# Side-chain replacements in a minibinder against a Flavobacteriaceae protein

The target was the carboxypeptidase-like regulatory domain-containing protein from Flavobacteriaceae.

Target sequence: MRLIQISLCCFFLFLASCQDTNLVSGKIYDNQNQPLDSVKVLVNGTDIYTYSDEKGDFKINTNGLGDELLFDKSGYELKFEELNDNLSDLKILLKQKQ

Starting minibinder, 85 residues: SMYLDMVKKLLKEAKKLKEEIGPSPFLDHLIEYAEEIIEEFEKRIENGEENEEFEEELKRFFKQLKRMFNKFKKRVKRELEAQNQ

Predicted structure:
């Protein structure tokens, strides 16, 4: 009985940590499908922003304030991404300016 | 160019709003982006590098800036209304 209760308690704690619905994550690529680092990721219209890392990965918490991301890096076209039901593992392609 | 004038007008509005509400990382980013667009396209005019795509490029940039600015203004309006509650 005690082992079952301990296991159930750990299970509920794990489920509670999975309820962060404002976290958006993904990876950013260039035209040659290479990861892009140091891309500024902004929640459109807010002061919430972050940067992609050396693997092109980003994570940003919108805090319920926005429904759209901007992706900005010098030499690349500004990209808008509307946020829908899928907030994890986004694939973002930035086009290099001609 | 009509769209270049529209970008300049949007920039003036953004700078005026900054004077009213104070610094904002988003507003500063928008202003810098608008200034870069104006500088680039004014250089093209000075160099005689206006092509068929010139106005279409400016139209796209203006629509981007307007989308950014409208989202920002909408958030500021909501915050002001919440303060009056």
């Amino acid at each position: 009985m005690r082992l079952i209760q301990i296991s159930l308690c750990c299970f509920f704690l794990f489920l509670a940590s999975c309820q962060d619905t404002n976290l958006v994550s993904g990876k950013i690529y260039d035209n040659q499908n290479q990861p892009l680092d140091s891309v500024k990721v902004l929640v459109n219209g807010t002061d919430i922003y972050t940067y992609s890392d050396e693997k092109g990965d980003f994570k940003i918490n919108t805090n319920g304030l926005g429904d759209e991301l901007l992706f900005d890096k010098s030499g690349y076209e500004l990209k808008f991404e509307e946020l829908n039901d899928n907030l994890s593992d986004l694939k973002i392609l930035l086009k290099q300016k001609q | 160019s009509m769209y270049l004038d529209m970008v300049k007008k949007l920039l003036k509005e953004a700078k005026k709003l900054k004077e009213e509400i104070g610094p904002s990382p988003f507003l500063d980013h928008l202003i810098e982006y608008a200034e870069e667009i104006i500088e680039e396209f004014e250089k093209r005019i000075e160099n005689g590098e206006e092509n068929e795509e010139f106005e279409e490029e400016l139209k796209r940039f203006f629509k981007q800036l307007k989308r950014m600015f409208n989202k920002f203004k909408k958030r500021v309006k909501r915050e002001l209304e919440a303060q009056n509650q």

All structures and binding effects described here came from computer modelling, and none was measured.

## The target loop around Asp47

The first variant, F72R in the binder's third helix, was predicted to bind more tightly than the starting design. Phe72 had simply rested against target Gly45. Arg72 kept that contact, hydrogen-bonded to the Gly45 backbone and formed a salt bridge with target Asp47, although binder Arg75 lost its contact with target Thr46. A loop offering backbone polar groups and a carboxylate probably suited arginine better than a phenyl ring. This variant became the running best.

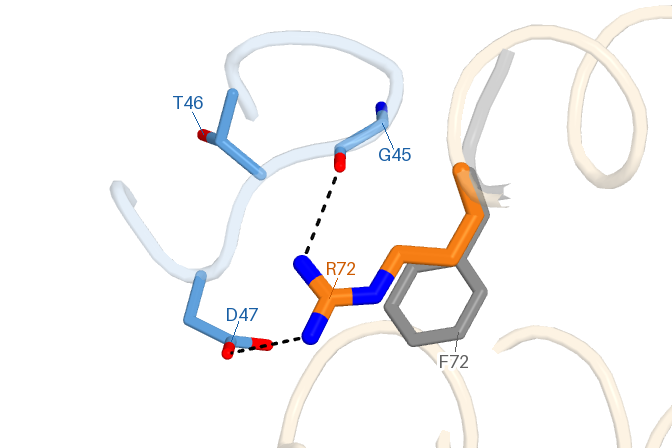
F72R beside target Gly45, Thr46 and Asp47, with the old side chain in gray, the new one in orange and target residues in blue. The close-ups each come from a single predicted structure, whose polar contacts are dashed; a bond that most other predictions lack is treated as absent in the text.

## The strand surface around Phe80 and the neighbouring loop

Q64M, also in helix 3, gave a much poorer predicted binder than the running best. Both Gln64 and Met64 lay against Phe80 on a target strand, so the contacts did not explain the drop. A more hydrophobic side chain beside an aromatic ring was no guarantee of improvement.

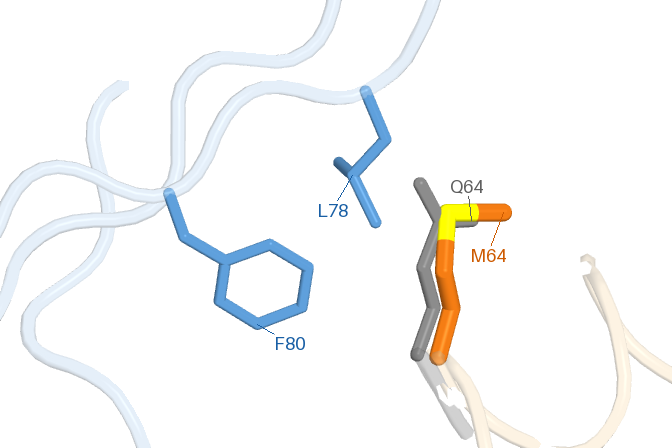
Q64M next to target Leu78 and Phe80.

The next variant combined S24L, in the binder loop before helix 2, with M68L in helix 3, and was predicted to bind far more weakly. Ser24 had hydrogen-bonded to target Asp47, while Met68 had covered target Leu70 and Phe80. The variant could not be placed reliably on the target. Leucine lacks serine's hydroxyl and branches where methionine is linear, so either replacement could have been responsible.

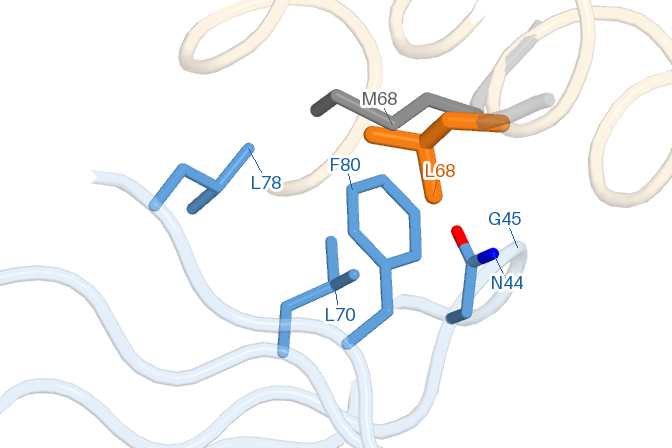
M68L near target Leu70, Leu78 and Phe80, with the variant laid onto the earlier design's pose.

R67E, a charge reversal in helix 3, was predicted to be severely damaging. Arg67 had formed salt bridges with target Glu68 and Glu82 and leaned on Phe80. Glu67 gave up all of these, gaining a hydrogen bond to target Asn44 but sitting close to the negative charge of target Glu68. Exchanging attraction for repulsion probably outweighed the new bond.

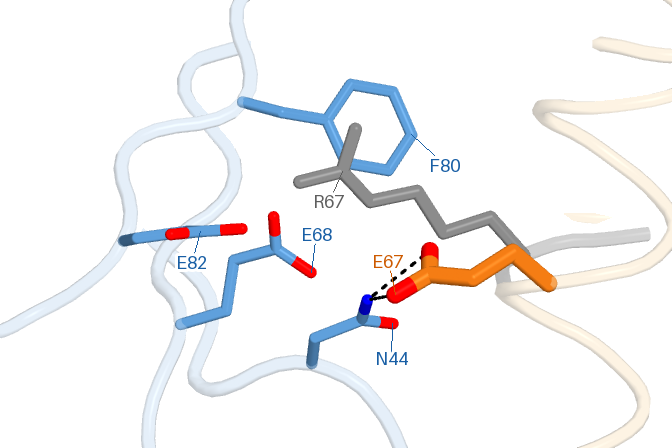
R67E among target Asn44, Glu68, Phe80 and Glu82.

With P25D and F26Y together at the start of helix 2, the binder was predicted to bind much more weakly. Pro25 had touched target Asp47 and Tyr49; Asp25 kept the Tyr49 contact and made a backbone hydrogen bond to Asp47. Phe26 had spanned the target loop from Asn44 to Thr46 and reached Leu70, while its backbone bonded to Asp47.

Tyr26 retained the loop contacts and added hydrogen bonds to target Asn44 and the Gly45 backbone, but lost Leu70. Binder His29 also lost contact with target Leu42. Reduced hydrophobic packing or an extra acid near target Asp47 might have caused the loss, but the two replacements could not be judged separately.

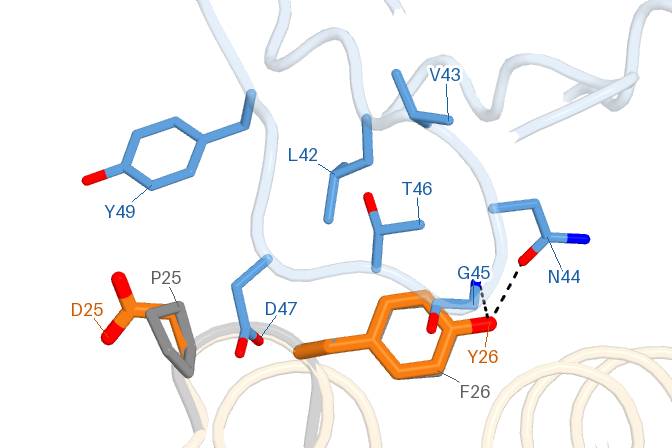
F26Y and P25D by target Leu42 through Asp47 and Tyr49, with the old binder laid onto the new pose.

M68N made a far poorer predicted binder. Binder Met68 had lain across target Leu70 and Phe80, whereas the asparagine variant had no dependable modelled position. A short, polar amide was presumably a poor substitute for a long, nonpolar chain on this hydrophobic patch.

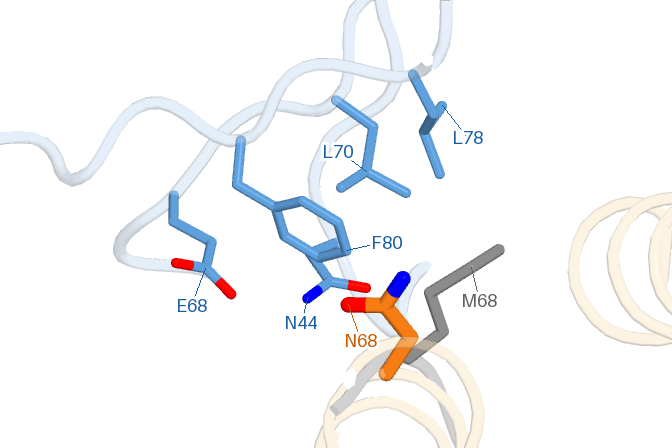
M68N near target Leu70 and Phe80, with the variant superimposed on the earlier design's pose.

## The Asn44 to Asp47 loop and its acidic neighbours

Pairing F26W with R72H was predicted to be highly damaging. Binder Phe26 and Arg72 had both engaged target Gly45 and Asp47, from different helices, and no trustworthy complex emerged after their replacement. Tryptophan may have been too bulky, and histidine is shorter than arginine and mostly uncharged at neutral pH. Their individual effects remained unknown.

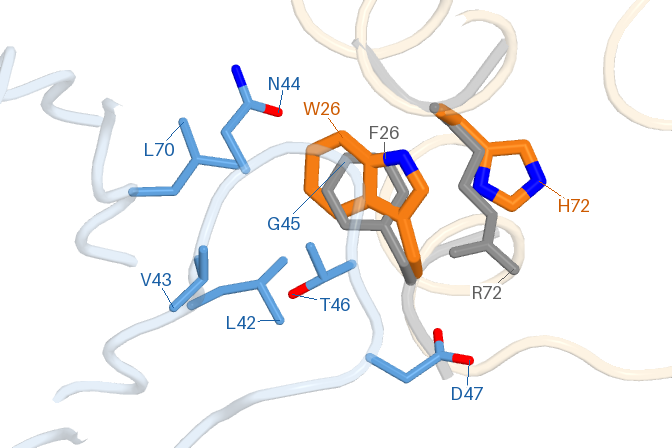
F26W and R72H around target Asn44 through Asp47, with Leu42 and Leu70.

A variant carrying Q64H and K71L, both in helix 3, was predicted to bind far more weakly than the running best. Gln64 had contacted target Phe80, and Lys71 had lain along target Asn44 while forming a salt bridge with Asp67. The new arrangement was too uncertain to interpret. Leucine cannot form that salt bridge, though the histidine may also have contributed.

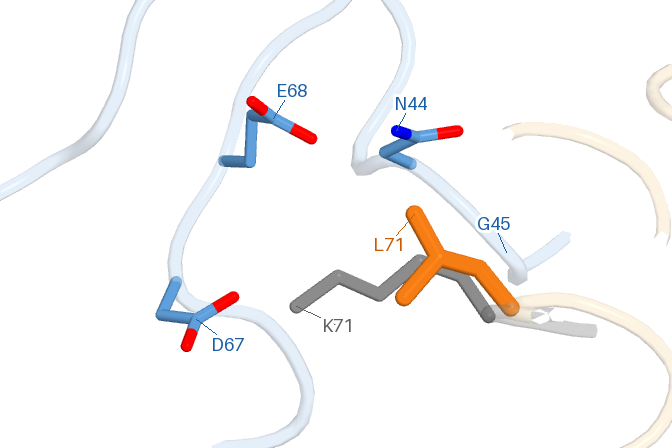
K71L beside target Asn44, Gly45, Asp67 and Glu68.

S24D alone produced a much poorer predicted binder. Where Ser24 had hydrogen-bonded to target Asp47, Asp24 made no lasting contact with the target. The disturbance spread: target Asp47 also lost its bond to the binder's Phe26 backbone and its salt bridge with Arg72, and binder Pro25 came away from target Tyr49. New contacts of binder Phe26 with target Leu42, and binder Lys71 with target Gly45, did not compensate. Repulsion between the two aspartates probably unsettled the surrounding network.

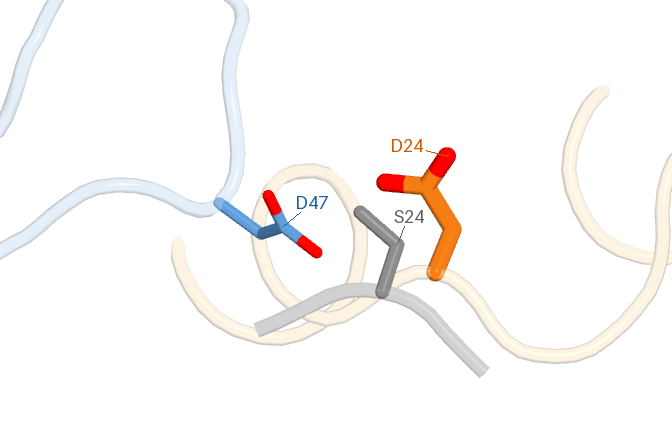
S24D next to target Asp47.

For Q64I with R72Q, the prediction was much weaker binding. Gln64 had sat against target Phe80 and Arg72 had held Gly45 and Asp47, but the variant's placement was unresolved. Glutamine can donate hydrogen bonds yet lacks the charge for a salt bridge, and isoleucine brings a branched, nonpolar shape to position 64. Either could have mattered.

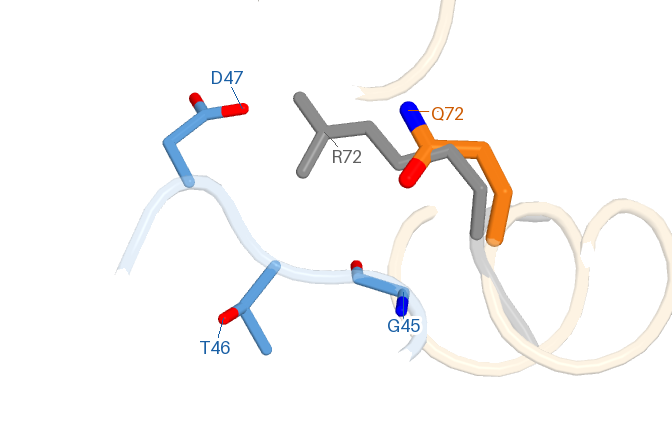
R72Q beside target Gly45, Thr46 and Asp47.

S24Q and R72M together were predicted to be strongly damaging. Both original side chains had bonded to target Asp47, and modelling found no convincing binding mode for the variant. Methionine has much of arginine's length without its charge, while glutamine may have been too long for serine's place, so the pair plausibly weakened the hold on Asp47 from two directions.

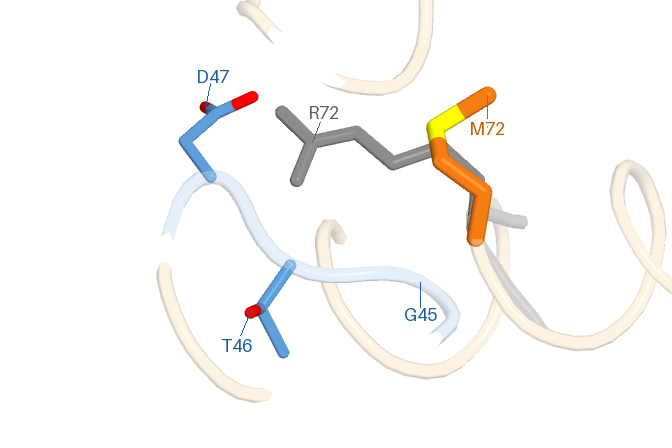
R72M near target Gly45, Thr46 and Asp47, with the variant overlaid on the earlier design's pose.

Combining F26H with R67E yielded a far poorer predicted binder. Phe26 had linked the target loop to Leu70, and Arg67 had paired with target Glu68 and Glu82; the new contacts could not be assigned reliably. Because R67E had already caused a large predicted loss alone, this variant said little about histidine at position 26.

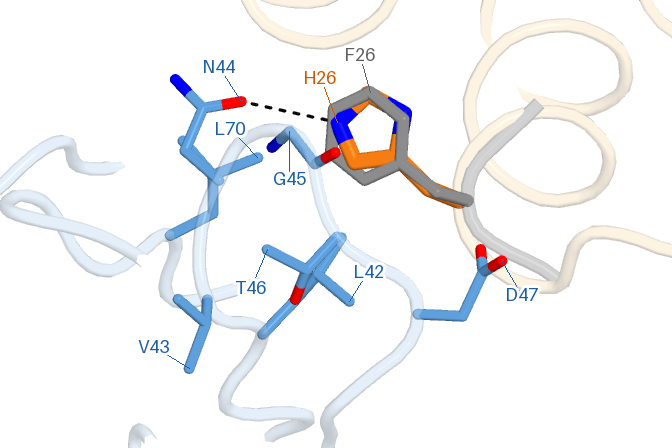
F26H by target Asn44 through Asp47, Leu42 and Leu70.

The variant with F26G and R72T was predicted to bind much more weakly. Gly26 preserved the backbone hydrogen bond to target Asp47 but none of the ring's packing against Asn44, Gly45, Thr46 and Leu70. Thr72 only grazed target Gly45, without arginine's hydrogen bond or salt bridge. The surviving backbone bond was apparently not enough once both large side chains were gone.

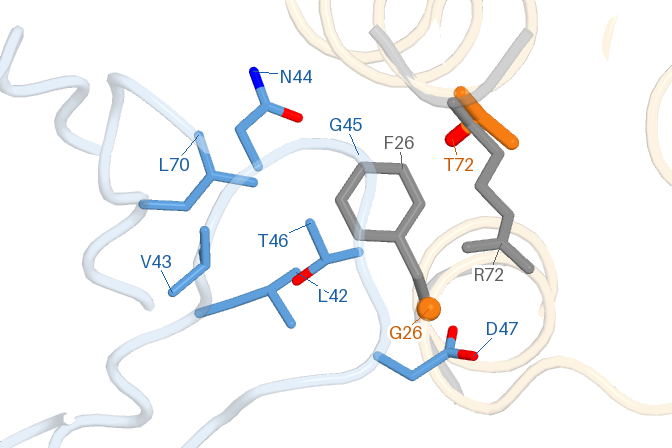
F26G and R72T around target Asn44 through Asp47 and Leu70.

K71R was predicted to be tolerated, with binding about unchanged. Arg71 kept the lysine's contact with target Asn44 and its salt bridge to Asp67, and added another to target Glu68. Either long, positive side chain seemed to serve here, and the extra ion pair brought no evident benefit. The running best retained Lys71.

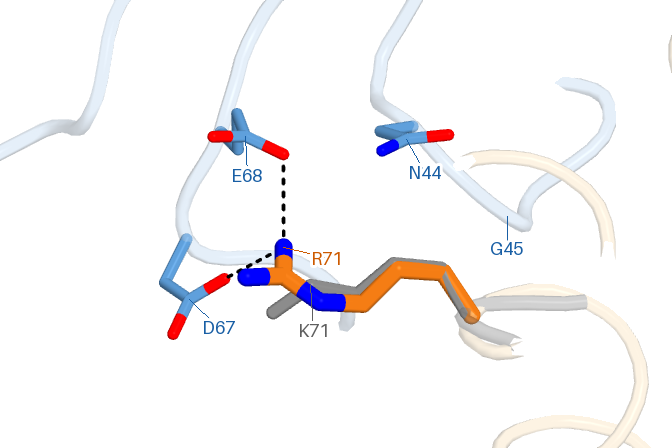
K71R among target Asn44, Gly45, Asp67 and Glu68.

## The hydrophobic strand residues and Tyr49

Making F26N and Q64W together gave a much poorer predicted binder. Phe26 had covered the target loop and Leu70, and Gln64 had met target Phe80, but the variant could not be positioned with any certainty. Loss of the ring at position 26 and crowding by tryptophan at position 64 were both possible causes.

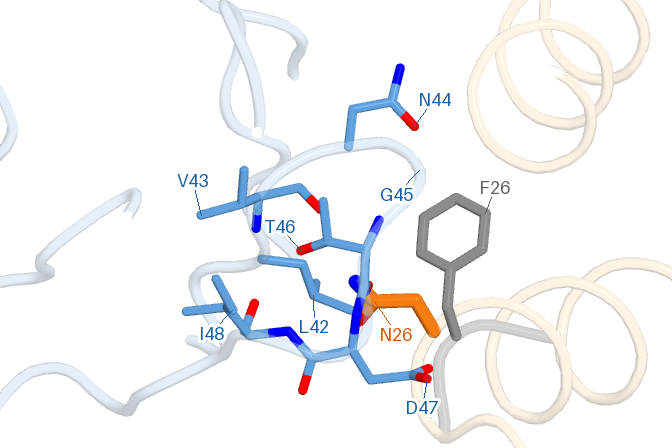
F26N near target Leu42 through Ile48, with the variant placed on the earlier design's pose.

M68V was predicted to bind far more weakly than the running best. Val68 still touched target Leu70 and Phe80, as Met68 had. Contacts even appeared elsewhere: binder Phe26 and Lys71 met target Asp47 and Gly45, respectively, and binder Glu36 formed a salt bridge with target Lys97. The contacts therefore did not account for the loss. Valine's shorter reach or lower helix propensity might have been responsible.

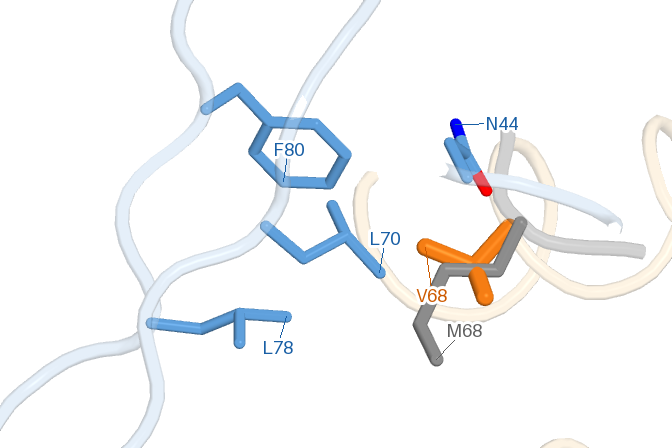
M68V beside target Leu70, Leu78 and Phe80.

P25A left predicted binding essentially the same. Pro25 had rested on target Asp47 and Tyr49; Ala25 stayed against Tyr49 and made a backbone hydrogen bond to Asp47. Unlike proline, alanine has a backbone NH to donate, which may have offset the lost ring contact. Pro25 stayed in the running best.

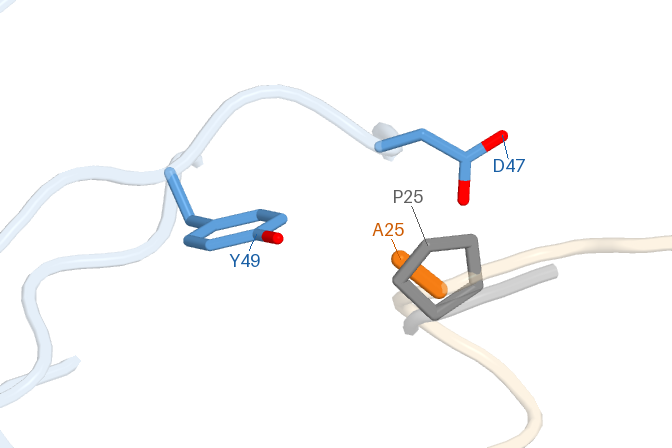
P25A next to target Asp47 and Tyr49.

E13D in helix 1 and H29F in helix 2 were together predicted to be advantageous. Neither Glu13 nor Asp13 made a consistent contact with the target. His29 had touched target Leu42 and Asp72 and hydrogen-bonded to the latter. Phe29 gave up that bond, kept both packing contacts and reached target Leu78. Broader coverage of the hydrophobic strand surface was a plausible explanation, although H29F was never tested without E13D. Both replacements were carried forward.

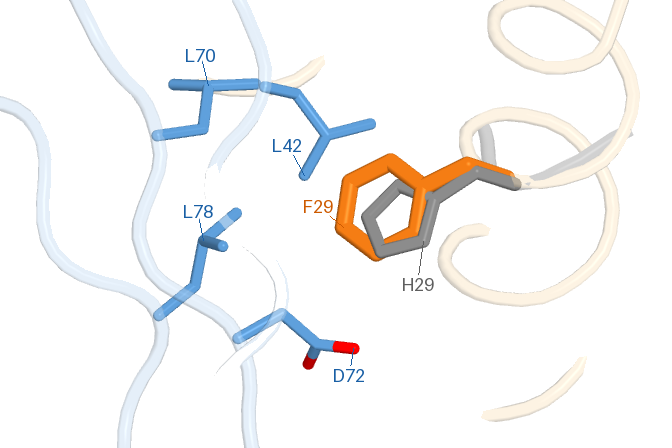
H29F among target Leu42, Leu70, Asp72 and Leu78.

## The whole interface

The best design overall carried E13D, H29F and F72R, and was predicted to bind much more tightly than the starting design, with a confidently modelled interface. In it, binder Arg75 lay against target Leu65, having originally engaged the Gly45 to Asp47 stretch.

Final sequence: SMYLDMVKKLLKDAKKLKEEIGPSPFLDFLIEYAEEIIEEFEKRIENGEENEEFEEELKRFFKQLKRMFNKRKKRVKRELEAQNQ

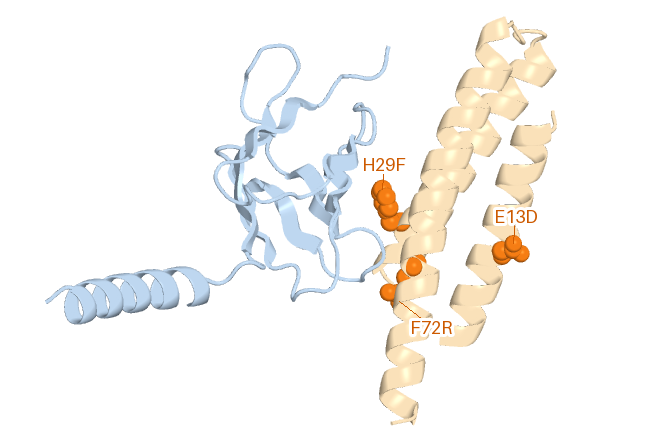
The final complex, with the target in pale blue, the binder in pale orange and the side chains that differ from the start as orange spheres.

At the target's Asn44 to Asp47 loop, the predictions favored a small hydrogen-bond donor, serine, at binder position 24 and arginine at 72. Phenylalanine at 26 connected that loop to target Leu70; every variant replacing it fared much worse, though each carried a second replacement. Position 25 accepted proline or alanine.

On the target's strands, the predictions favored a long, nonpolar methionine at binder position 68 over Leu70 and Phe80, with glutamine retained at 64. Aromatic rings at binder positions 29 and 33 met target Leu78, the benefit of Phe29 being inferred from a paired change. The target's acids called for positive partners: arginine at binder position 67 for Glu68 and Glu82, and lysine or arginine at 71 for Asp67.

The clearest things to avoid were acidic side chains at binder positions 24 and 67, a short polar or β-branched residue at 68, and methionine at 64. Extra hydrogen bonds or salt bridges were not enough on their own to make a better predicted binder. The variants that improved added contacts while keeping both the network around target Asp47 and the hydrophobic packing on the strands.